# Fitting a helical binder to a greasy groove

The surface this binder covers is a largely hydrophobic groove, with strands for a floor, helices for walls and polar side chains along the rim. It belongs to a polyhydroxyalkanoic acid system family protein from Sphingomonas.

Target sequence: MASVDFDIPHELGQAEARRRIEQGLPKLEAHIPGGGQVQSEWPADDRLMLTIIAMGQTVKADMNIADRAITGTVAIPMMLSMMAGPISEFVKTSAEKMLAKA

Starting binder, 80 residues: SDEEEVFEEFKEFIKSLIKKGNKRLAIMVLLIFLLPVFLIYLLKDGDDDDDDDDDDDDDEDFLRFPFRYMFEVYELIKNQ

Structure prediction before any mutation:
């Protein structure tokens, strides 16, 4: 199993970021194209493990919610392992563009 | 709009995967990208209502733009 890394900066603080994520997970589940399910586990106050089940696929993510950033990984099948770098770079560039606009 | 540029680049990436005939891979990339986009919207200046009674369209409108683009990509995959 390979993974895609992400790092999303914020200034909310750990507690507020967690609160927004907790409130947003049902909305994510409700808006998955074609329908889907989001399962969540909080192994620690600052750690979230998500399982997204949709369109015949399962995607798992493991993330840390810190005061100034959310960082984590999305597990991907080995057939995507050579694409992990390009996908991660695409995600990083997209996040930078979207956040810089603020 | 930078958001539209991001999603257009994402759509082109998905189209290239579909062109190769790898629909399953395109679905995986869609799901992998959905999570960071969702997080960006949650963390981006989303300070306008942490306490609303919201039983109408506002919640859908708040997240509508990223999910609308994701739905467009889903339709592309489905129609292949």
């Amino acid at each position: 199993m390979a993974s895609v890394d992400f790092d999303i900066p914020h200034e909310l603080g750990q507690a507020e970021a967690r609160r927004r994520i907790e409130q947003g997970l049902p909305k994510l589940e409700a808006h998955i194209p074609g329908g889907g399910q989001v399962q969540s586990e909080w192994p620690a106050d600052d750690r979230l493990m998500l399982t997204i089940i949709a369109m015949g696929q399962t995607v798992k993510a493991d993330m840390n919610i810190a005061d100034r950033a959310i960082t984590g990984t999305v597990a991907i099948p080995m057939m995507l392992s050579m694409m992990a770098g390009p996908i991660s770079e695409f995600v990083k560039t997209s996040a930078e563009k979207m956040l810089a606009k603020a | 709009s930078d958001e539209e540029e991001v999603f257009e680049e994402f759509k082109e990436f998905i189209k290239s995967l579909i062109k190769k005939g790898n629909k399953r891979l395109a679905i995986m990339v869609l799901l992998i990208f959905l999570l960071p986009v969702f997080l960006i919207y949650l963390l981006k200046d989303g300070d306008d209502d942490d306490d609303d009674d919201d039983d109408d369209d506002d919640d859908e409108d708040f997240l509508r733009f990223p999910f609308r683009y994701m739905f467009e990509v889903y339709e592309l995959i489905k129609n292949q």

The binder lays its second helix along the groove, flanked by its first and third. Every structure and every change in binding here comes from computation rather than measurement. Each variant is built on the best design so far, the incumbent, and compared with it. Mutated residues are always the binder's, and the partners they touch are the target's.

## Leu39→Phe, Asp45→Asn, Glu60→Gln

Leu39 sits against target Phe6, Ile8, Ile21 and Met63, while loop residues Asp45 and Glu60 hardly engage. How do these mutations change binding?

They leave predicted binding as is. Phe39 trades Phe6 and Ile8 for Leu50, perhaps an even exchange.

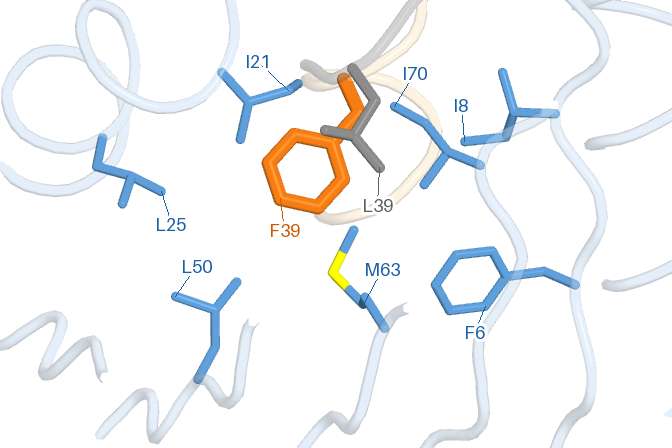
Leu39→Phe, with the old side chain gray, the new one orange, and target residues including Ile21, Leu50 and Met63 blue. Each close-up shows one of several predicted models, with close polar atoms joined by dashes; the description keeps to bonds found in a majority of the models.

## Met28→Glu, Leu39→Met, Leu43→Glu

Along helix 2, Met28 touches target Gln57 and Pro77, while Leu39 and Leu43 share Ile8. Is this variant likely to gain or lose affinity?

Likely neither; predicted affinity holds. Glu28 adds Leu80, Met39 stays among hydrophobic neighbours, and Glu43 keeps only His10. Gains may offset losses.

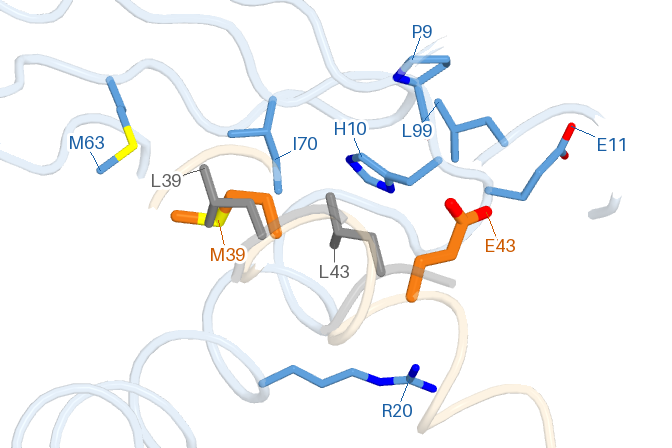
Leu43→Glu and Leu39→Met near target His10, Met63 and Ile70.

## Ile32→Met

Ile32 rests on the floor at target Val59, Val74 and Ile76. If we introduce methionine, does binding go down?

No, it holds steady in the model. Met32 keeps Ile76 and swaps the valines for Leu80, apparently one greasy contact serving for another.

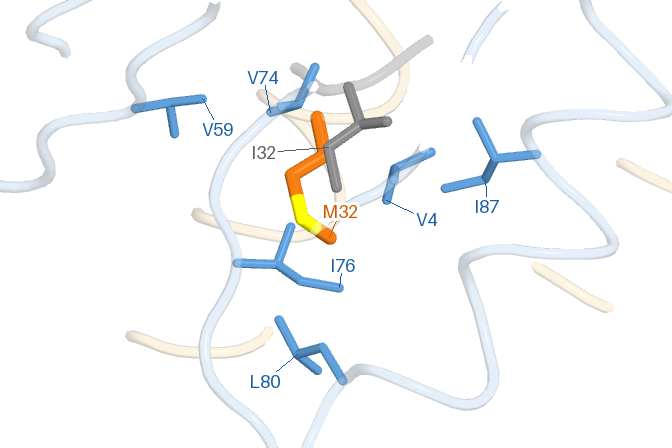
Ile32→Met among target Val59, Val74, Ile76 and Leu80.

## Phe10→Thr

Phe10, in helix 1, has no lasting partner on the target. What does threonine do to binding?

Computed binding is unchanged. Thr10 finds no partner either, so there is probably little to lose in this pose.

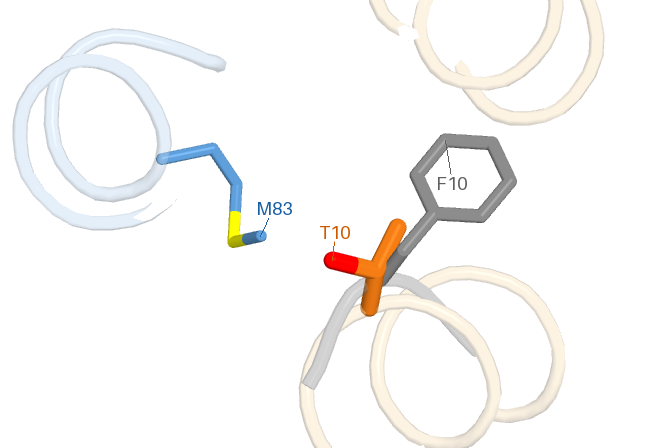
Phe10→Thr near target Met83, with the old binder overlaid on the new pose.

## Val6→Leu, Leu25→Trp, Phe38→Tyr

Val6 grazes target Phe90, binder Leu25 meets Leu80, and Phe38 lies against target Gly24, Leu25 and Leu28. Do bigger side chains gain or lose affinity?

Neither is expected. Leu6 and Trp25 spread further and Tyr38 hydrogen-bonds to the Gly24 backbone, but binder Leu42 and Leu43 shed contacts, possibly cancelling any benefit.

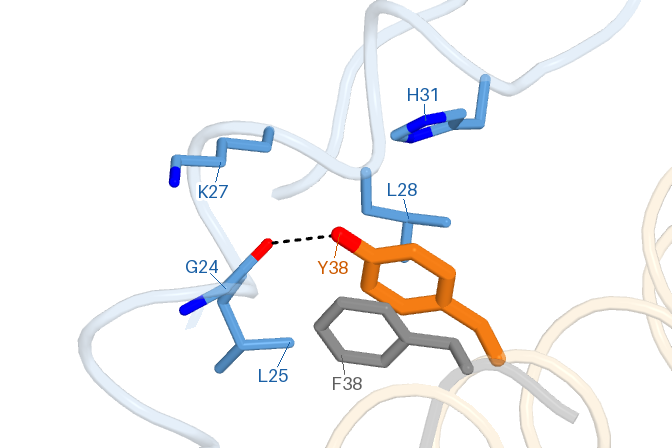
Phe38→Tyr beside target Gly24, Leu28 and His31.

## Val6→Ile, Ile40→Val, Lys44→Tyr

Ile40 nestles against target Ile8, Ala95 and Met98; Val6 only brushes Phe90, and Lys44 Met98. With all three mutated, does binding drop?

No, the prediction stays level. Ile6 reaches Glu89, Val40 gives up Met98, and Tyr44 covers it while hydrogen-bonding to the Pro9 backbone, perhaps compensating for its smaller neighbour.

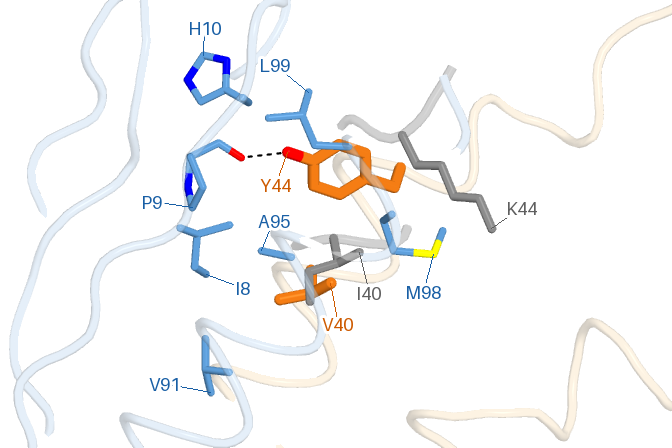
Ile40→Val and Lys44→Tyr with target Pro9, Ala95 and Met98.

## Met28→Phe, Phe33→Ile, Pro36→Ala

In helix 2, Met28 touches target Gln57 and Pro77, Phe33 touches Phe90, and Pro36 touches Val91. How does binding respond?

Modelled binding stays put. Ile33 and Ala36 keep those partners, while Phe28 extends onto Ile76 as binder Ile32 leaves it, suggesting that packing is mostly redistributed.

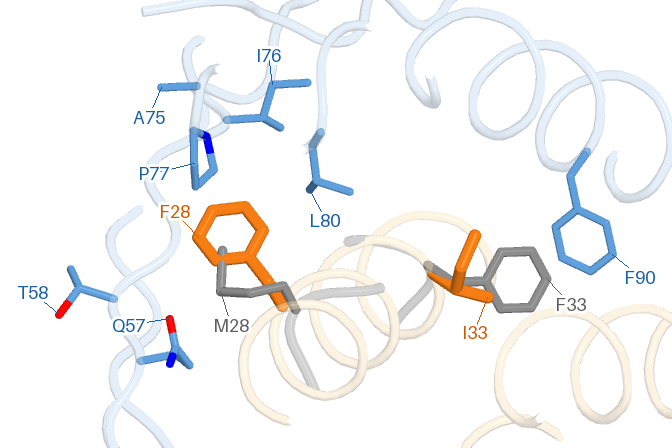
Met28→Phe and Phe33→Ile with target Gln57, Ile76 and Phe90.

## Leu17→Val

Leu17, in helix 1, makes no consistent contact with the target. Is valine likely to raise or lower affinity?

Predicted affinity holds. Val17 meets Met83, seemingly too peripheral an addition to matter.

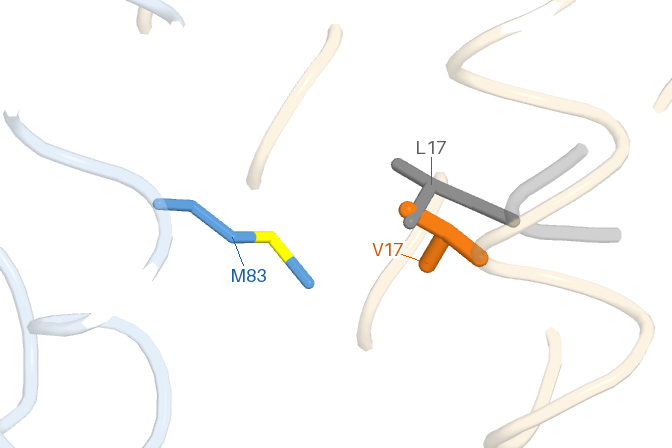
Leu17→Val beside target Met83.

## Val6→Arg, Glu9→Ser, Phe38→Leu

Val6 skims target Phe90, Glu9 is unengaged, and Phe38 leans on the helix bearing Leu28. Does binding fall with these mutations?

No, it is computed to hold. Arg6 forms a salt bridge with Glu89, Ser9 stays free, and Leu38 touches Leu28 and His31. Water competes for exposed charges, which may limit the bridge's worth.

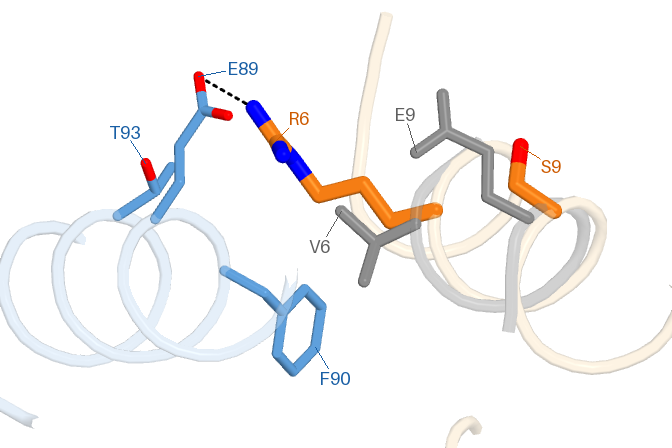
Val6→Arg and Glu9→Ser near target Glu89 and Phe90, with the old binder overlaid on the new pose.

## Arg24→Ile, Asp59→Glu, Glu60→Arg

Arg24 hydrogen-bonds to target Gln57; in the loop, Asp59 pairs with Lys27 and Glu60 grazes His31. What happens to binding?

The prediction scarcely moves. Both the hydrogen bond and the salt bridge disappear, so they probably contribute little. The starting design is still the incumbent.

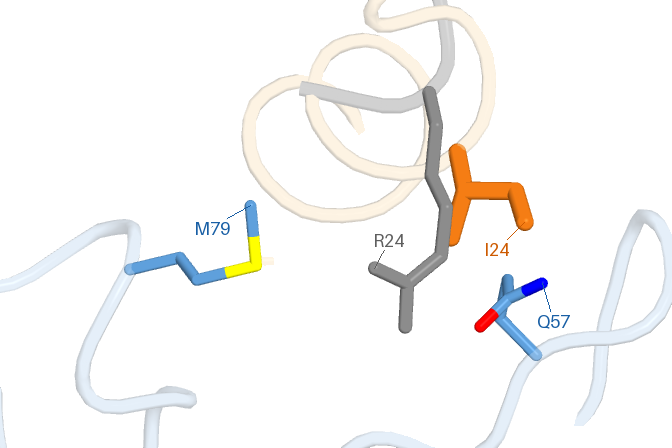
Arg24→Ile near target Gln57 and Met79.

## Val29→Met

Val29 sits in helix 2 without a stable partner on the target. Is methionine likely to gain or lose affinity?

It is predicted to gain. Met29 reaches Leu80, Met83 and Ile87; a long, flexible side chain plausibly spans a gap that valine cannot. This variant becomes the incumbent.

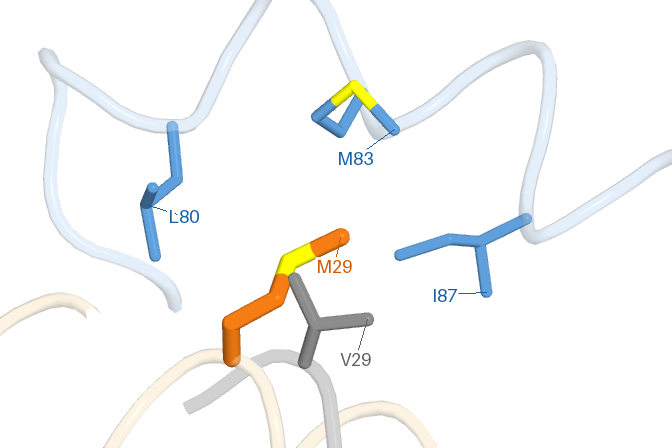
Val29→Met with target Leu80, Met83 and Ile87.

## Phe13→Met, Phe38→Glu, Phe67→Ile

Phe13 covers target Leu80, Met82 and Met83, Phe38 touches Lys27, Leu28 and His31, and Phe67 also meets His31. Without these rings, does binding go down?

No, modelled binding holds steady. Met13 loses Leu80 and Ile67 disengages, but Glu38 hydrogen-bonds to His31, possibly making up the difference.

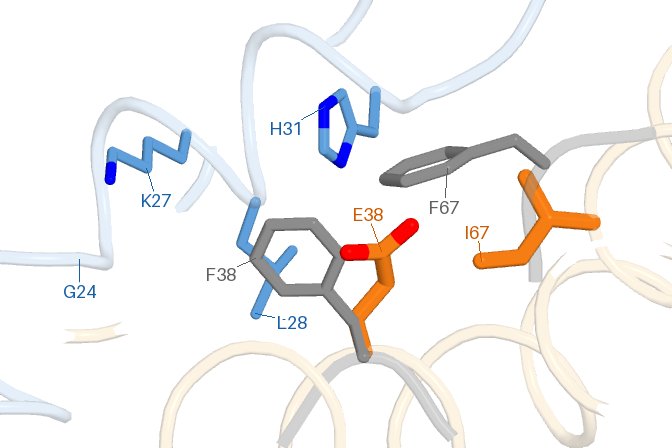
Phe38→Glu and Phe67→Ile near target Leu28 and His31.

## Glu3→Pro, Val6→Lys, Tyr74→Phe

Glu3 pairs with target Lys97, Val6 touches Phe90, and Tyr74, in helix 3, covers Pro33, Gly34 and Met55. How do these mutations alter binding?

They leave computed binding as is. Pro3 gives up its predecessor's salt bridge while Lys6 makes one with Glu89. Phe74 keeps the same partners, suggesting the hydroxyl is dispensable.

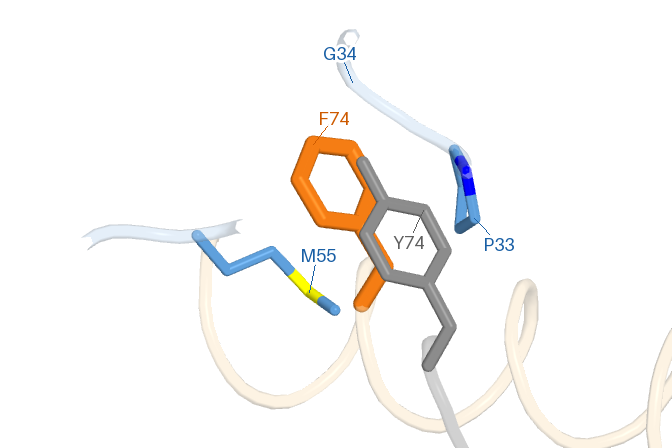
Tyr74→Phe against target Pro33, Gly34 and Met55.

## Glu3→Asn, Leu31→Ile, Ile40→Val

Glu3 bridges to target Lys97, Leu31 touches Ala54 and Val59, and Ile40 lies between Ile8 and the target's last helix. Should affinity rise or fall?

Neither, by prediction. Asn3 hydrogen-bonds to Ser94 and Ile31 adds Ile52 and Met55, while Val40 loses Val91 and Leu99. The effects may cancel.

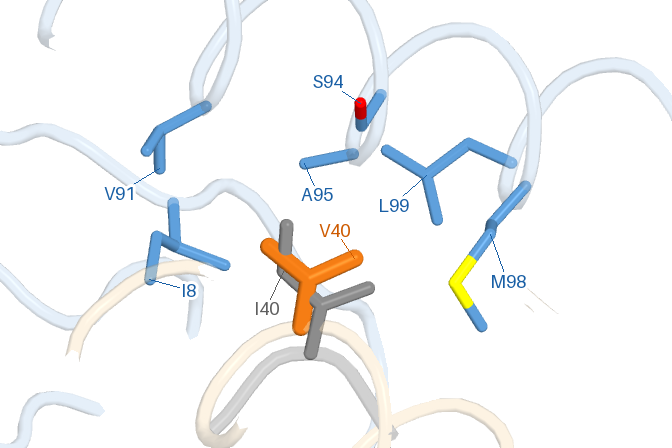
Ile40→Val among target Ile8, Val91, Ala95 and Leu99.

## Phe10→Leu

In this incumbent, Phe10 rests on target Met83, Pro86 and Ile87. If we introduce leucine, does binding drop?

No, it is expected to hold. Leu10 keeps only Met83, which apparently suffices here. The incumbent still carries Val29→Met alone.

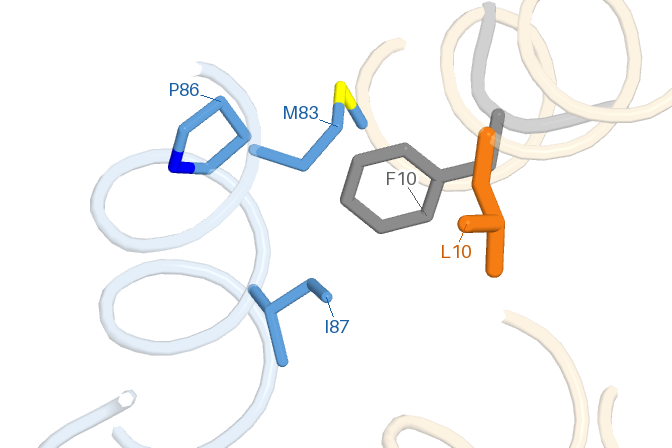
Phe10→Leu beside target Met83, Pro86 and Ile87.

## Glu3→Pro, Met28→Ile, Ile32→Thr

Glu3 touches target Phe90 and Lys97, Met28 meets Gln57 and Pro77, and Ile32 sits on Val59, Val74 and Ile76. What does this combination do?

It boosts predicted binding, and all three mutations carry forward. Pro3 lies against Phe90 and Thr93, Ile28 adds Leu80, and Thr32 exchanges Val59 for Val4. Binder Asp47 also gains a salt bridge with Arg20. Compact side chains may seat helix 2 better, but no mutation can be credited separately.

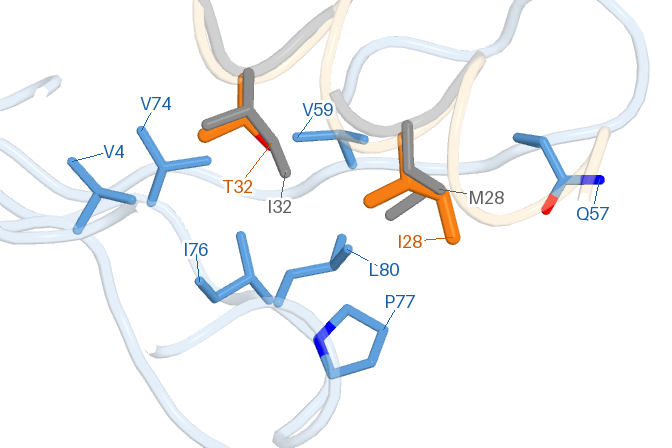
Ile32→Thr and Met28→Ile with target Val4, Val74, Pro77 and Leu80.

## Val6→Leu, Phe38→Glu, Asp47→Pro

Val6 touches target Pro86 and Phe90, Phe38 meets Lys27, Leu28 and His31, and loop residue Asp47 pairs with Arg20. Is a gain or a loss more likely?

A gain in modelled affinity, making this the incumbent. Leu6 adds Glu89, Glu38 hydrogen-bonds to His31, and Pro47 rests against Arg19, Arg20 and Gln23. Proline may steady the loop, and the other two mutations have appeared in level variants, but the background differs and the credit stays shared.

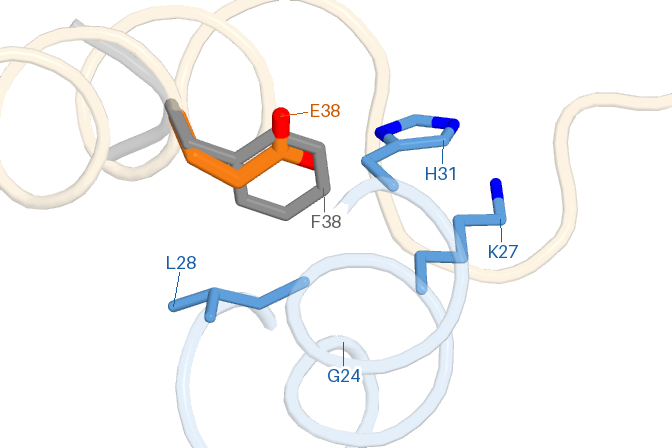
Phe38→Glu beside target Lys27, Leu28 and His31.

## Ile27→Glu

Ile27, early in helix 2, leans on target Met55 and Gln57. If we put a charge here, does binding go down?

No, predicted binding goes up, and the mutation is kept. Glu27 retains Met55 and hydrogen-bonds to Gln57. Glutamate probably suits this rim because its carbon stem can lie against methionine while its tip meets the amide.

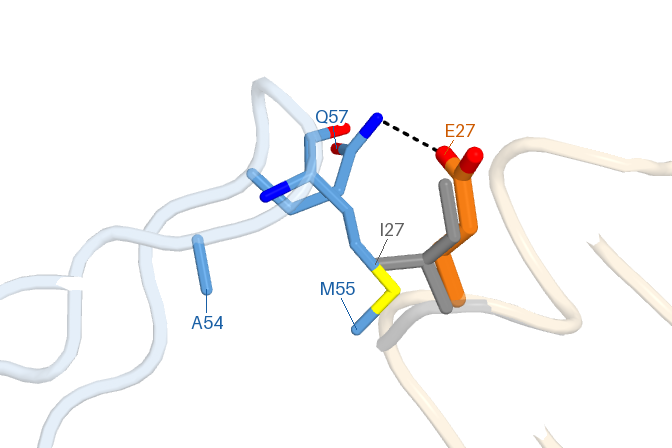
Ile27→Glu with target Ala54, Met55 and Gln57.

## Phe10→Leu

Phe10 now touches only target Met83. How does leucine change binding in this background?

It erodes predicted binding, so phenylalanine stays. Leu10 touches Met83 and Ile87, which does not explain the decline. Elsewhere, binder Leu17, Phe33 and Tyr41 lose Leu80, Ile87 and Met98 respectively, so the ring may support wider packing. A mutation tolerated in one background can cost in another.

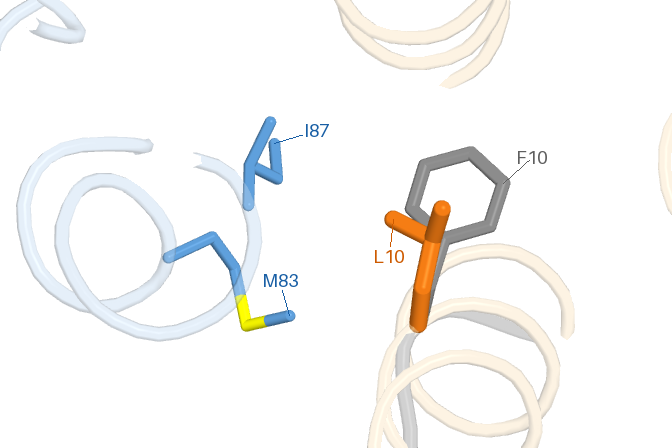
Phe10→Leu near target Met83 and Ile87.

## What this target wants

The best design is the Ile27→Glu variant, which also carries Glu3→Pro, Val6→Leu, Met28→Ile, Val29→Met, Ile32→Thr, Phe38→Glu and Asp47→Pro. It is predicted to bind far better than the start, with a confidently modelled interface.

Final sequence: SDPEELFEEFKEFIKSLIKKGNKRLAEIMLLTFLLPVELIYLLKDGPDDDDDDDDDDDDEDFLRFPFRYMFEVYELIKNQ

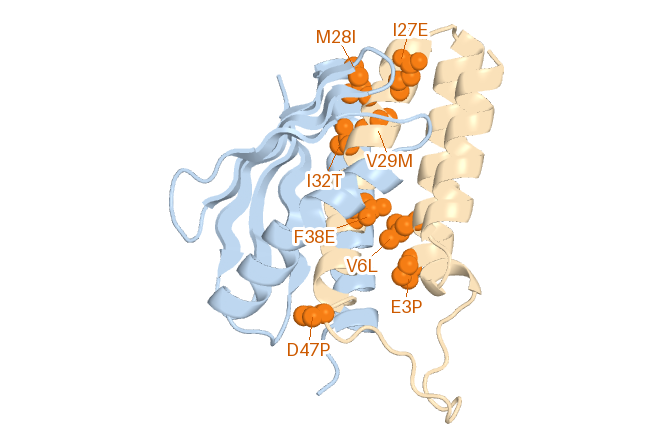
The whole final complex, with the target pale blue, the binder pale orange and side chains that differ from the start as orange spheres.

The predictions favor a hydrophobic helix 2, with binder Leu31, Leu35, Leu39, Ile40, Leu42 and Leu43 lining the groove. Binder Leu6, Phe10 and Phe13 cover the wall from target Leu80 to Phe90, and the rings of helix 3 cover the region around target Pro33.

The clearest preferences, each isolated by a single mutation, are a long nonpolar side chain at binder position 29, reaching target Leu80, Met83 and Ile87, and glutamate at 27, accepting a hydrogen bond from target Gln57. Compact residues at 28 and 32, prolines at 3 and 47, leucine at 6 and glutamate at 38 are favored only as parts of combinations.

The predictions argue against shrinking binder Phe10 in the final setting. They also give no reason to add bulk or exposed salt bridges for their own sake, since variants with such extra contacts often come out level.